Interviewer: The target is the addiction module toxin RelE from an unclassified Nostoc: MYKIEFSPKAERAFSKLSELVREKITLKIDNLTFDPRPPGVKKLKGGKNQYRIRVENYRILYTIEDSILLILIVDLGDRKEIYKNM

The starting antibody Fv, numbered sequentially along its heavy (H:) and light (L:) chains, is: VH: EVQLVESGAEVKKPGASVKVSCKASGYNFFLYYIHWVRQAPGQRLEWMGWIVPSIGRTKYSQKFQDRVTITRDTSASTAYMELSSLRSEDTAIYYCARGPGIVERVLGGGSRDRLDYWGQGTLVTVSS VL: QSALTQPASVSGSPGQSITISCTGTSSDDGYLDSVSWFQQHPGKAPKLMLYDVSKRPSGVSSRFSGSKSGNTASLTISGLQAEDEADYYCSSLVDYMVLVFGGGTKLTVL

This is the structural model for those sequences.
Amino acid sequence: MYKIEFSPKAERAFSKLSELVREKITLKIDNLTFDPRPPGVKKLKGGKNQYRIRVENYRILYTIEDSILLILIVDLGDRKEIYKNM
Amino acid sequence: EVQLVESGAEVKKPGASVKVSCKASGYNFFLYYIHWVRQAPGQRLEWMGWIVPSIGRTKYSQKFQDRVTITRDTSASTAYMELSSLRSEDTAIYYCARGPGIVERVLGGGSRDRLDYWGQGTLVTVSS
Amino acid sequence: QSALTQPASVSGSPGQSITISCTGTSSDDGYLDSVSWFQQHPGKAPKLMLYDVSKRPSGVSSRFSGSKSGNTASLTISGLQAEDEADYYCSSLVDYMVLVFGGGTKLTVL
């Protein structure tokens, strides 16, 4: 079972979401602890174990460190916002 | 309004099983754990286990792990606790209570097992 | 016994302050980082009064306060009232996800 941590950027982004969106994203993140690479996940090129999952118009970016069973939520938000700063 | 409503009182014979239900309303059932806690007459509270409703994963107290099964029906927003091989010392009030999920525990200010809302309790009497 | 020790009973008069202790059996201070307190009247379900040592849920009177020093957490009730007469339980997390309750303290208001 994987441990979940949030980057400061992801924490701020999460706090700005509407309640309904937070609930949907929360369910997806909770499931990552048991299935870190769920169906529909996209592994990002050029990164080290960087992944993206989708929730409607929102994206969740995360890294996986399998050696210590750690998932770091790097960023989340609307498709426009998540790509704007990268 | 958050509510947890449990099934009615039960009378059982030694060796039987009991299954208590806990119907949740007023919040998103998937976002919180459901804990089961019992209290024998005049005794302290005993934690029995919890379930993660979104994925069905459970954790049981070592005392009860051989006899307890916690399940849920997501379409009914209902958790269940089944205790088998009943003995007279299992006579108790059985409570369900909700606790914070993984994301809320990480981000929600430090409370790991808040247990802020409880069911009304279900009396299970085991008599020969 | 449980890993959390409470006095069996305490008493006080209306208007006074009282304190109920909750002591861990371990020397590990992390054991009490996440202490909660519950009030239980006869025939009723427990009610959360404090969590995370000192935080009050919405709707709980500011007369209820919590603190921790070393291996002991404390619940203090100021301005004691007749309706405060109840059983009080502390709880804490053991081994990640395992809850433990104290033995309970009966508060009598004289």
């Amino acid at each position: 079972m994987y441990k979940i941590e949030f980057s400061p950027k992801a924490e701020r982004a999460f706090s700005k979401l509407s309640e309904l969106v937070r609930e949907k994203i929360t369910l997806k993140i909770d499931n990552l602890t048991f299935d870190p690479r769920p169906p529909g996940v996209k592994k990002l090129k050029g990164g080290k174990n960087q992944y993206r999952i989708r929730v409607e118009n929102y994206r969740i970016l995360y890294t996986i460190e399998d050696s210590i069973l750690l998932i770091l939520i790097v960023d989340l938000g609307d498709r426009k916002e998540i790509y704007k700063n990268m | 309004e958050v509510q947890l409503v449990e099934s009615g009182a039960e009378v059982k014979k030694p060796g039987a099983s009991v299954k208590v239900s806990c119907k949740a309303s007023g919040y998103n059932f998937f976002l919180y754990y459901i804990h089961w806690v019992r209290q024998a007459p005049g005794q302290r509270l005993e934690w029995m286990g919890w379930i993660v409703p979104s994925i069905g994963r459970t954790k049981y107290s070592q005392k009860f792990q051989d006899r307890v099964t916690i399940t849920r029906d997501t379409s009914a927003s209902t958790a269940y606790m089944e205790l088998s091989s009943l003995r007279s010392e299992d006579t108790a009030i059985y409570y369900c209570a909700r606790g914070p999920g993984i994301v809320e525990r990480v981000l929600g200010g430090g409370s790991r097992d808040r247990l802020d809302y409880w069911g009304q309790g279900t009396l299970v009497t085991v008599s020969s | 016994q449980s890993a959390l020790t409470q006095p069996a009973s305490v008493s006080g008069s209306p208007g006074q302050s009282i304190t109920i202790s909750c002591t861990g059996t371990s020397s590990d201070d992390g054991y009490l980082d996440s202490v909660s307190w519950f009030q239980q009247h006869p025939g009723k379900a427990p009610k959360l009064m404090l969590y995370d040592v000192s935080k009050r849920p919405s709707g709980v009177s500011s007369r209820f306060s919590g603190s921790k020093s070393g291996n002991t957490a404390s619940l203090t009730i100021s301005g004691l009232q007749a309706e405060d007469e109840a059983d009080y339980y502390c709880s804490s997390l053991v081994d990640y996800m395992v809850l433990v309750f104290g033995g309970g303290t009966k508060l009598t208001v004289l």

Designer: All structures and outcomes here come from computation, not from experiment.

Interviewer: Assuming H:Val103Asn+H:Leu107Arg were built, would it beat the starting design at binding?

Designer: Probably not; it is predicted to fall short. In CDR-H3, H:Val103 rests on target Phe14, Thr26 and Ile29, and H:Leu107 on target Phe6, Glu11 and Phe14. The mutant has no reliable pose, but polar side chains plausibly suit this largely hydrophobic patch poorly.

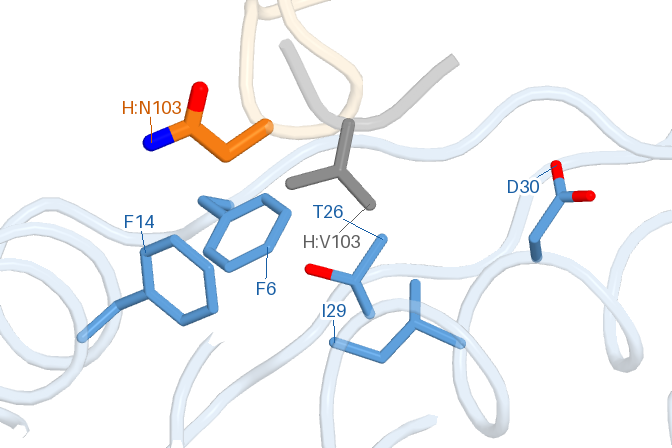
H:Val103Asn near target Phe14, Thr26 and Ile29, with the old side chain gray, the new one orange and target residues blue. Each close-up shows one of several predicted models, with close polar atoms joined by dashes; the text counts only contacts that most of the models share.

Interviewer: Is binding enhanced by H:Phe30Trp+H:Val103His?

Designer: No, predicted binding is diminished. H:Phe30, in CDR-H1, lies against target Leu27, and neither new residue can be placed with confidence. Both are bulkier and histidine is more polar, so either might disturb the fit.

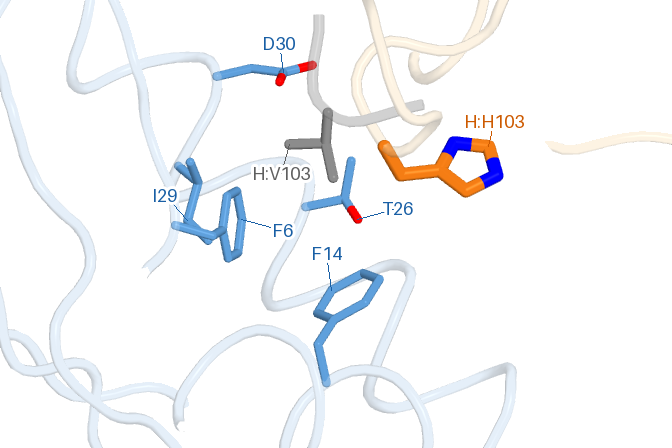
H:Val103His, overlaid on the parent's pose, near target Phe14, Thr26 and Ile29.

Interviewer: Hypothetically, would H:Arg57Asp make binding worse or better?

Designer: Worse, by prediction. H:Arg57, in CDR-H2, leans on target Phe34, while the mutant's pose is uncertain. A short, negatively charged side chain is probably a poor partner for that aromatic ring.

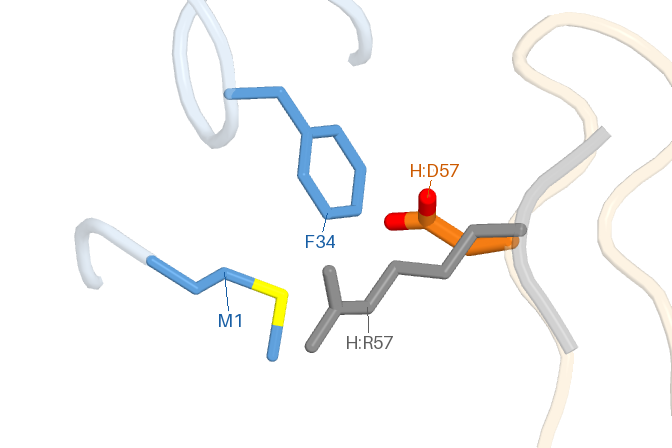
H:Arg57Asp, overlaid on the parent's pose, near target Met1 and Phe34.

Interviewer: Would ordering H:Arg57Lys+L:Ser34Tyr give me a better binder?

Designer: No, expect an equivalent one. Lysine, also long and positive, keeps the contact with target Phe34, and neither residue at L:34 in CDR-L1 steadily touches the target. H:Leu31 loses target Glu23 and H:Val103 loses target Ile29, at no apparent net cost.

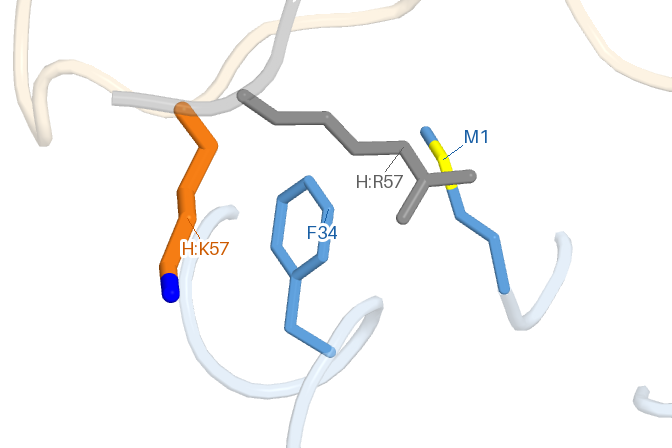
H:Arg57Lys near target Met1 and Phe34.

Interviewer: Where does H:Arg57Ile belong: stronger binder, weaker binder or no change?

Designer: No change is predicted, so the starting design remains the parent. Isoleucine's placement is unsure, but the result suggests that positive charge is dispensable here. Arginine, lysine and isoleucine all offer target Phe34 more hydrocarbon than aspartate does.

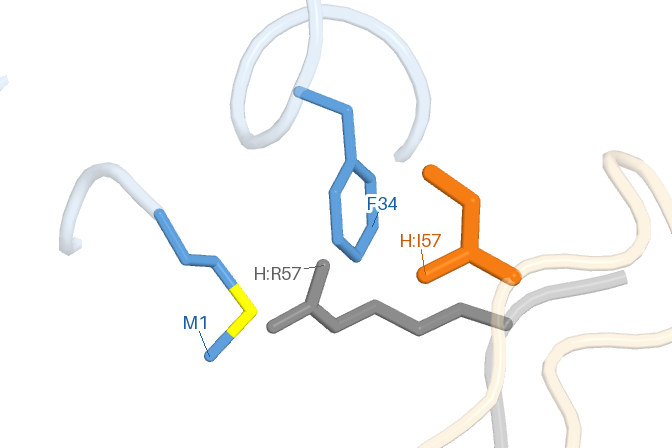
H:Arg57Ile near target Met1 and Phe34.

Interviewer: If H:Ile102Pro+L:Tyr96Asp were built, would it beat the parent?

Designer: Most likely yes, by a large predicted margin, and it becomes the parent. H:Ile102 only grazes target Ile4, Asp30 and Thr33, whereas proline settles against the latter two and may stiffen CDR-H3. In CDR-L3, L:Tyr96 has no stable contact, but aspartate forms a salt bridge with target Lys3. H:Val103 also gains target Asp30, while H:Val106 loses target Phe6. The two replacements' contributions can't be separated.

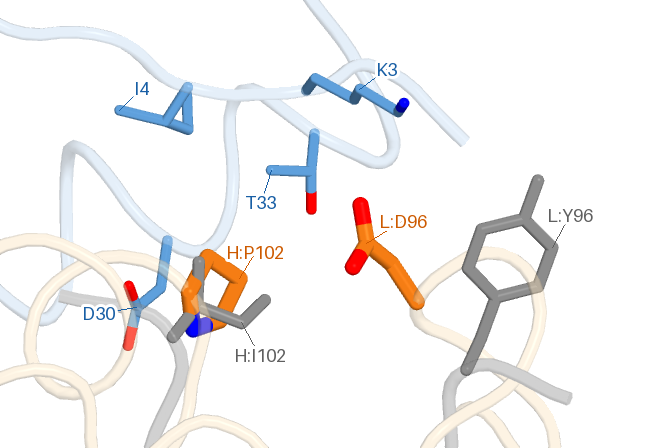
H:Ile102Pro+L:Tyr96Asp with target Lys3, Ile4, Asp30 and Thr33.

Interviewer: Does H:Ser54Leu enhance binding?

Designer: No, it is greatly diminished in the prediction. H:Ser54, in CDR-H2, hydrogen-bonds to target Asn31. Leucine gives that up to touch target Leu27, and H:Trp50 loses target Phe34. The extra bulk may shift the loop against the target helix.

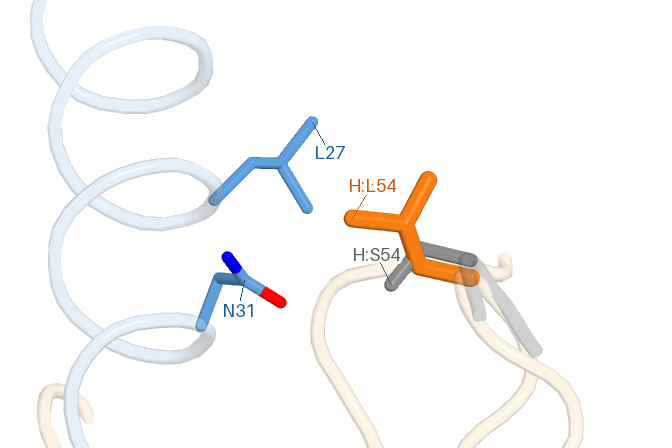
H:Ser54Leu near target Leu27 and Asn31.

Interviewer: Would H:Tyr33Thr make binding worse or better?

Designer: Much worse, as modelled. H:Tyr33, in CDR-H1, merely brushes target Met1 and Phe34, and the mutant has no dependable pose. Such light contact doesn't explain the drop; perhaps the ring supports neighboring loops.

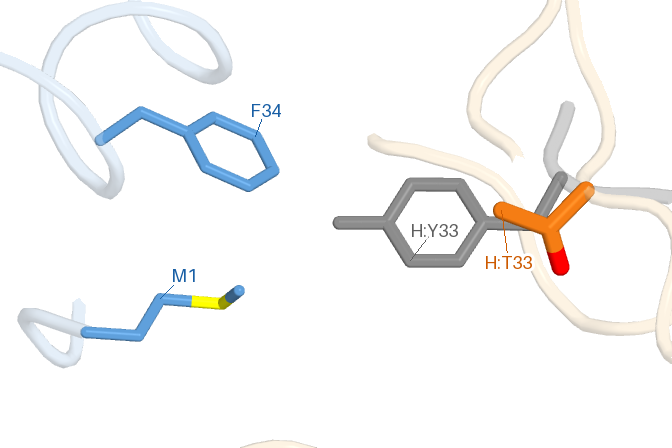
H:Tyr33Thr near target Met1 and Phe34.

Interviewer: Would ordering H:Arg57Lys+H:Arg112Gly get me a better binder?

Designer: Yes, a better one is predicted, and both replacements carry forward. Lysine again preserves the contact with target Phe34. Neither residue at H:112 holds on to the target, but H:Val106 gains target Ile4, so glycine may let CDR-H3 settle differently. Neither replacement appears alone, so the credit stays open.

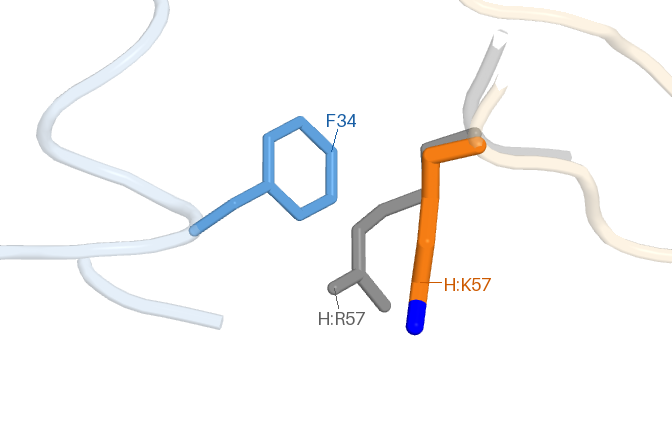
H:Arg57Lys beside target Phe34.

Interviewer: How would you sort H:Tyr33Pro: stronger, weaker or no change?

Designer: A far weaker binder, by prediction. The light contacts with target Met1 and Phe34 give way to an uncertain pose. Like threonine, proline removes the aromatic ring, which fits a supporting role for tyrosine.

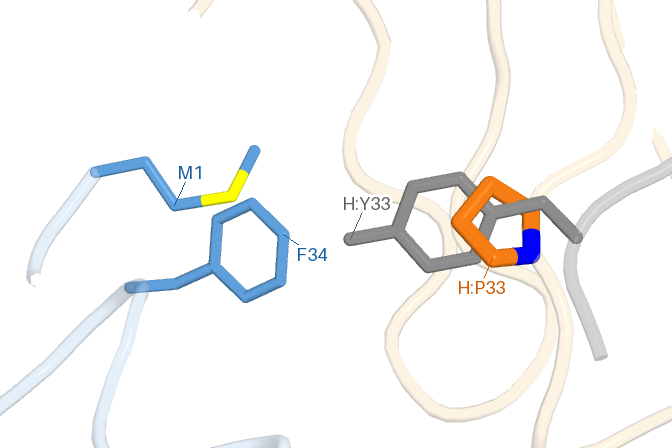
H:Tyr33Pro near target Met1 and Phe34.

Interviewer: Supposing H:Gly101Lys+H:Val106Leu were built, would it outdo the parent?

Designer: Probably not; it is expected to fall far short. H:Gly101 just reaches target Asp30, and H:Val106 sits on target Ile4. Lysine might seem a natural partner for that aspartate, but no trustworthy pose emerges. There may be too little room for one or both larger side chains.

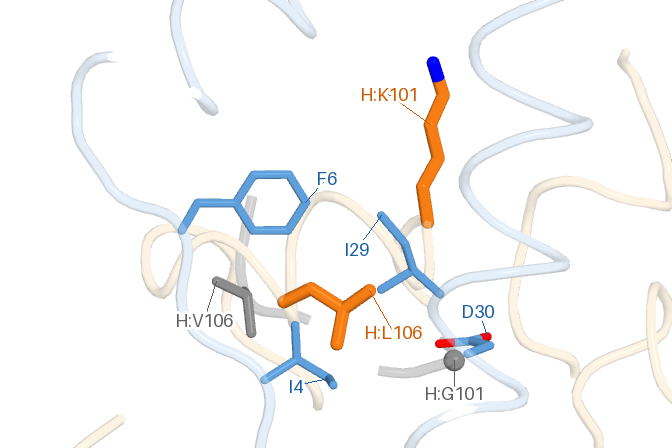
H:Gly101Lys+H:Val106Leu near target Ile4, Phe6, Ile29 and Asp30.

Interviewer: Is binding enhanced by H:Gly101Tyr?

Designer: No, computed binding is sharply diminished. Tyrosine presses on target Leu27 and Asp30, H:Tyr33 gains a hydrogen bond to that aspartate, and H:Val106 regains target Phe6. However, H:Asn28 and H:Ser54 lose their hydrogen bonds to target Glu23 and Asn31 respectively, and H:Leu31 leaves target Thr26. I infer that bulk at H:101 pries the other loops away.

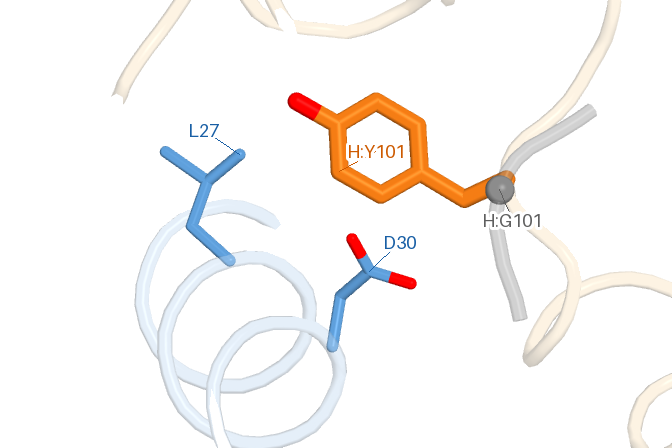
H:Gly101Tyr near target Leu27 and Asp30.

Interviewer: Hypothetically, is H:Asn28Asp+H:Val106Tyr worse or better for binding?

Designer: Worse, in the prediction. In CDR-H1, aspartate replaces the hydrogen bond to target Glu23 with a like charge close by. Tyrosine extends from target Ile4 to Glu5 and Phe6, hydrogen-bonding to the Phe6 backbone, but H:Leu107 loses that phenylalanine. Repulsion, displacement or both could be responsible.

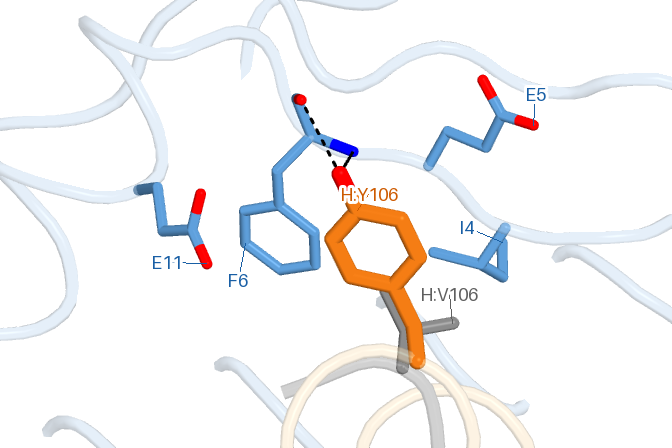
H:Val106Tyr near target Ile4, Glu5, Phe6 and Glu11.

Interviewer: Would I get a better binder by ordering H:Ile55Lys+H:Val106Leu?

Designer: No, expect a much worse one. At H:55 in CDR-H2, lysine keeps target Phe34 and adds target Asn31, while leucine spreads from target Ile4 to Glu5 and Phe6. Added contacts don't explain a loss. Burying lysine's charge may be costly, though H:Val106Leu is now common to two poor mutants.

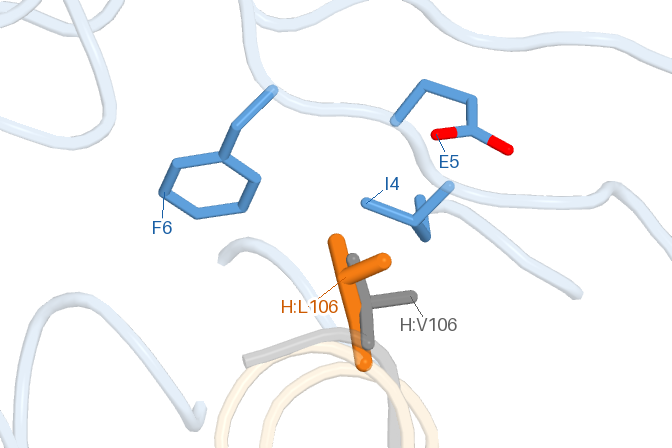
H:Val106Leu near target Ile4, Glu5 and Phe6.

Interviewer: Which bin takes H:Pro102Arg: stronger, weaker or no change?

Designer: Weaker, by a wide predicted margin. Proline fits against target Asp30 and Thr33, whereas the arginine mutant can't be reliably positioned. A compact, rigid residue seems to matter more than an opposite charge near that aspartate.

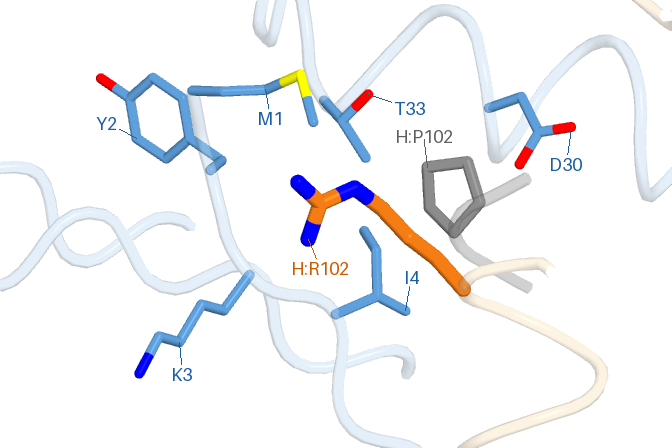
H:Pro102Arg near target Ile4, Asp30 and Thr33.

Interviewer: Assuming L:Leu99Ser were built, would it beat the parent?

Designer: Most likely yes, according to the prediction, and it becomes the parent. Neither side chain at this CDR-L3 position steadily touches the target, so the contacts don't explain the gain. H:Ser54 even loses its hydrogen bond to target Asn31, which suggests that bond is dispensable and that bulk is the likelier problem with H:Ser54Leu.

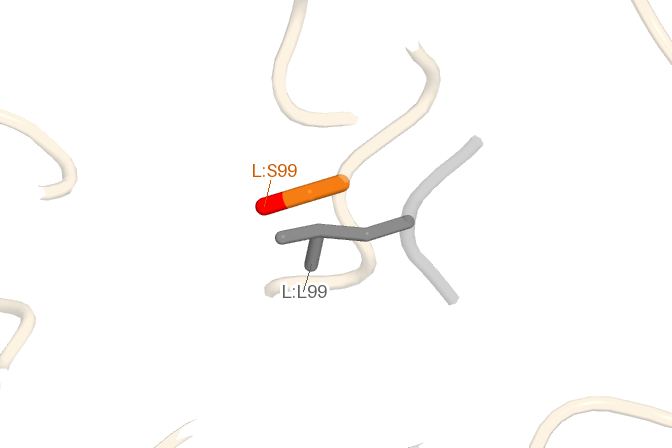
L:Leu99Ser, with no target residue close enough to be drawn.

Interviewer: Does H:Lys57Arg+H:Leu107Trp enhance binding?

Designer: No, modelled binding is diminished. The restored arginine still contacts target Phe34. Tryptophan keeps target Glu11 and Phe14 but trades Phe6 for Ser15, perhaps because it is too large to sit between the phenylalanines. That makes it my main suspect, though the pair doesn't isolate it.

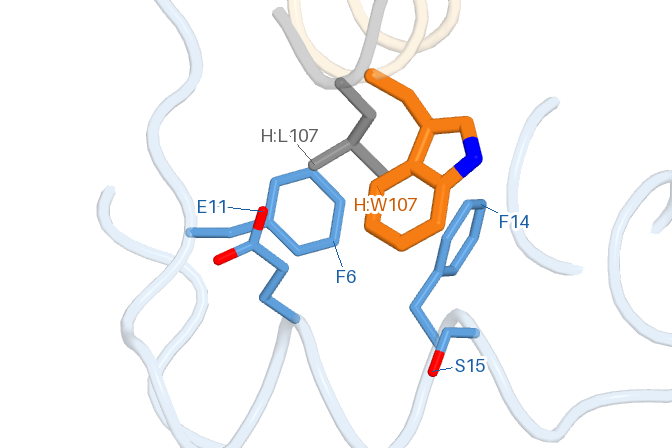
H:Leu107Trp near target Phe6, Glu11, Phe14 and Ser15.

Interviewer: On the current parent, would H:Pro102Arg make binding worse or better?

Designer: Far worse again, by prediction. This time arginine has a pose: it touches target Met1 and Thr33 and hydrogen-bonds to the backbone of target Tyr2, while its own backbone bonds to target Asp30. These apparently can't make up for proline's close fit against Asp30 and its restraint on the loop.

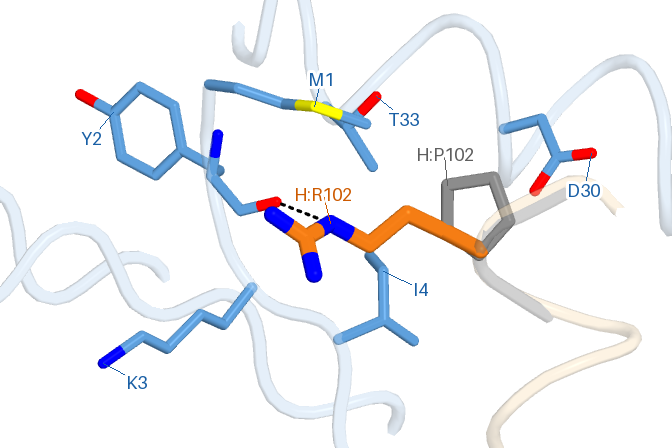
H:Pro102Arg near target Met1, Tyr2, Asp30 and Thr33.

Interviewer: Which design is best overall?

Designer: The one carrying H:Arg57Lys+H:Ile102Pro+H:Arg112Gly+L:Tyr96Asp+L:Leu99Ser. It is predicted to bind far better than the start, with a confidently modelled interface.

Its sequence is: VH: EVQLVESGAEVKKPGASVKVSCKASGYNFFLYYIHWVRQAPGQRLEWMGWIVPSIGKTKYSQKFQDRVTITRDTSASTAYMELSSLRSEDTAIYYCARGPGPVERVLGGGSGDRLDYWGQGTLVTVSS VL: QSALTQPASVSGSPGQSITISCTGTSSDDGYLDSVSWFQQHPGKAPKLMLYDVSKRPSGVSSRFSGSKSGNTASLTISGLQAEDEADYYCSSLVDDMVSVFGGGTKLTVL

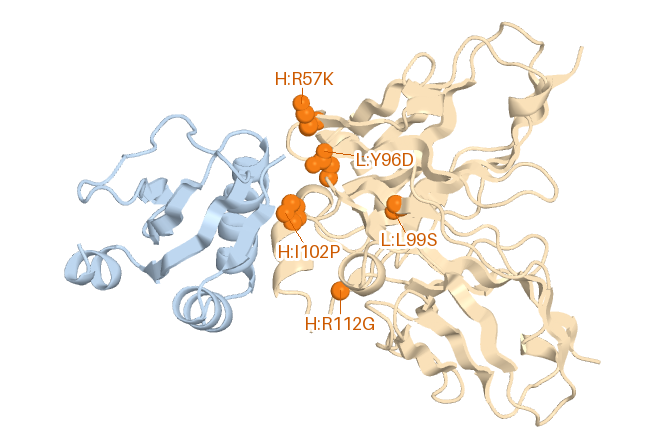
The whole final complex, with the target pale blue, the binder pale orange and side chains that differ from the start as orange spheres.

Interviewer: What does this target want from a binder?

Designer: The predictions favor compact, nonpolar side chains in CDR-H3. H:Pro102 meets target Asp30 and Thr33. H:Val103 covers target Phe6, Thr26, Ile29 and Asp30, with a backbone hydrogen bond to the last. H:Val106 rests on target Ile4, and H:Leu107 on target Phe6, Glu11 and Phe14.

They also favor hydrocarbon around target Phe34, supplied by H:Trp50, H:Val52, H:Ile55 and the stem of H:Lys57, and over target Leu27, supplied by H:Phe30 and H:Leu31. Neutral H:Asn28 suits target Glu23. L:Asp96 and L:Met97 finish against target Met1; the earlier salt bridge to target Lys3 is absent from the final model.

They disfavor bulk at H:54 and H:101, losing the ring at H:33, aspartate at H:57 and arginine at H:102. Paired replacements suggest, less firmly, avoiding negative charge beside target Glu23 and larger or more polar residues at H:103, H:106 and H:107. On this surface, preserving the fit of the loops appears to count for more than adding contacts.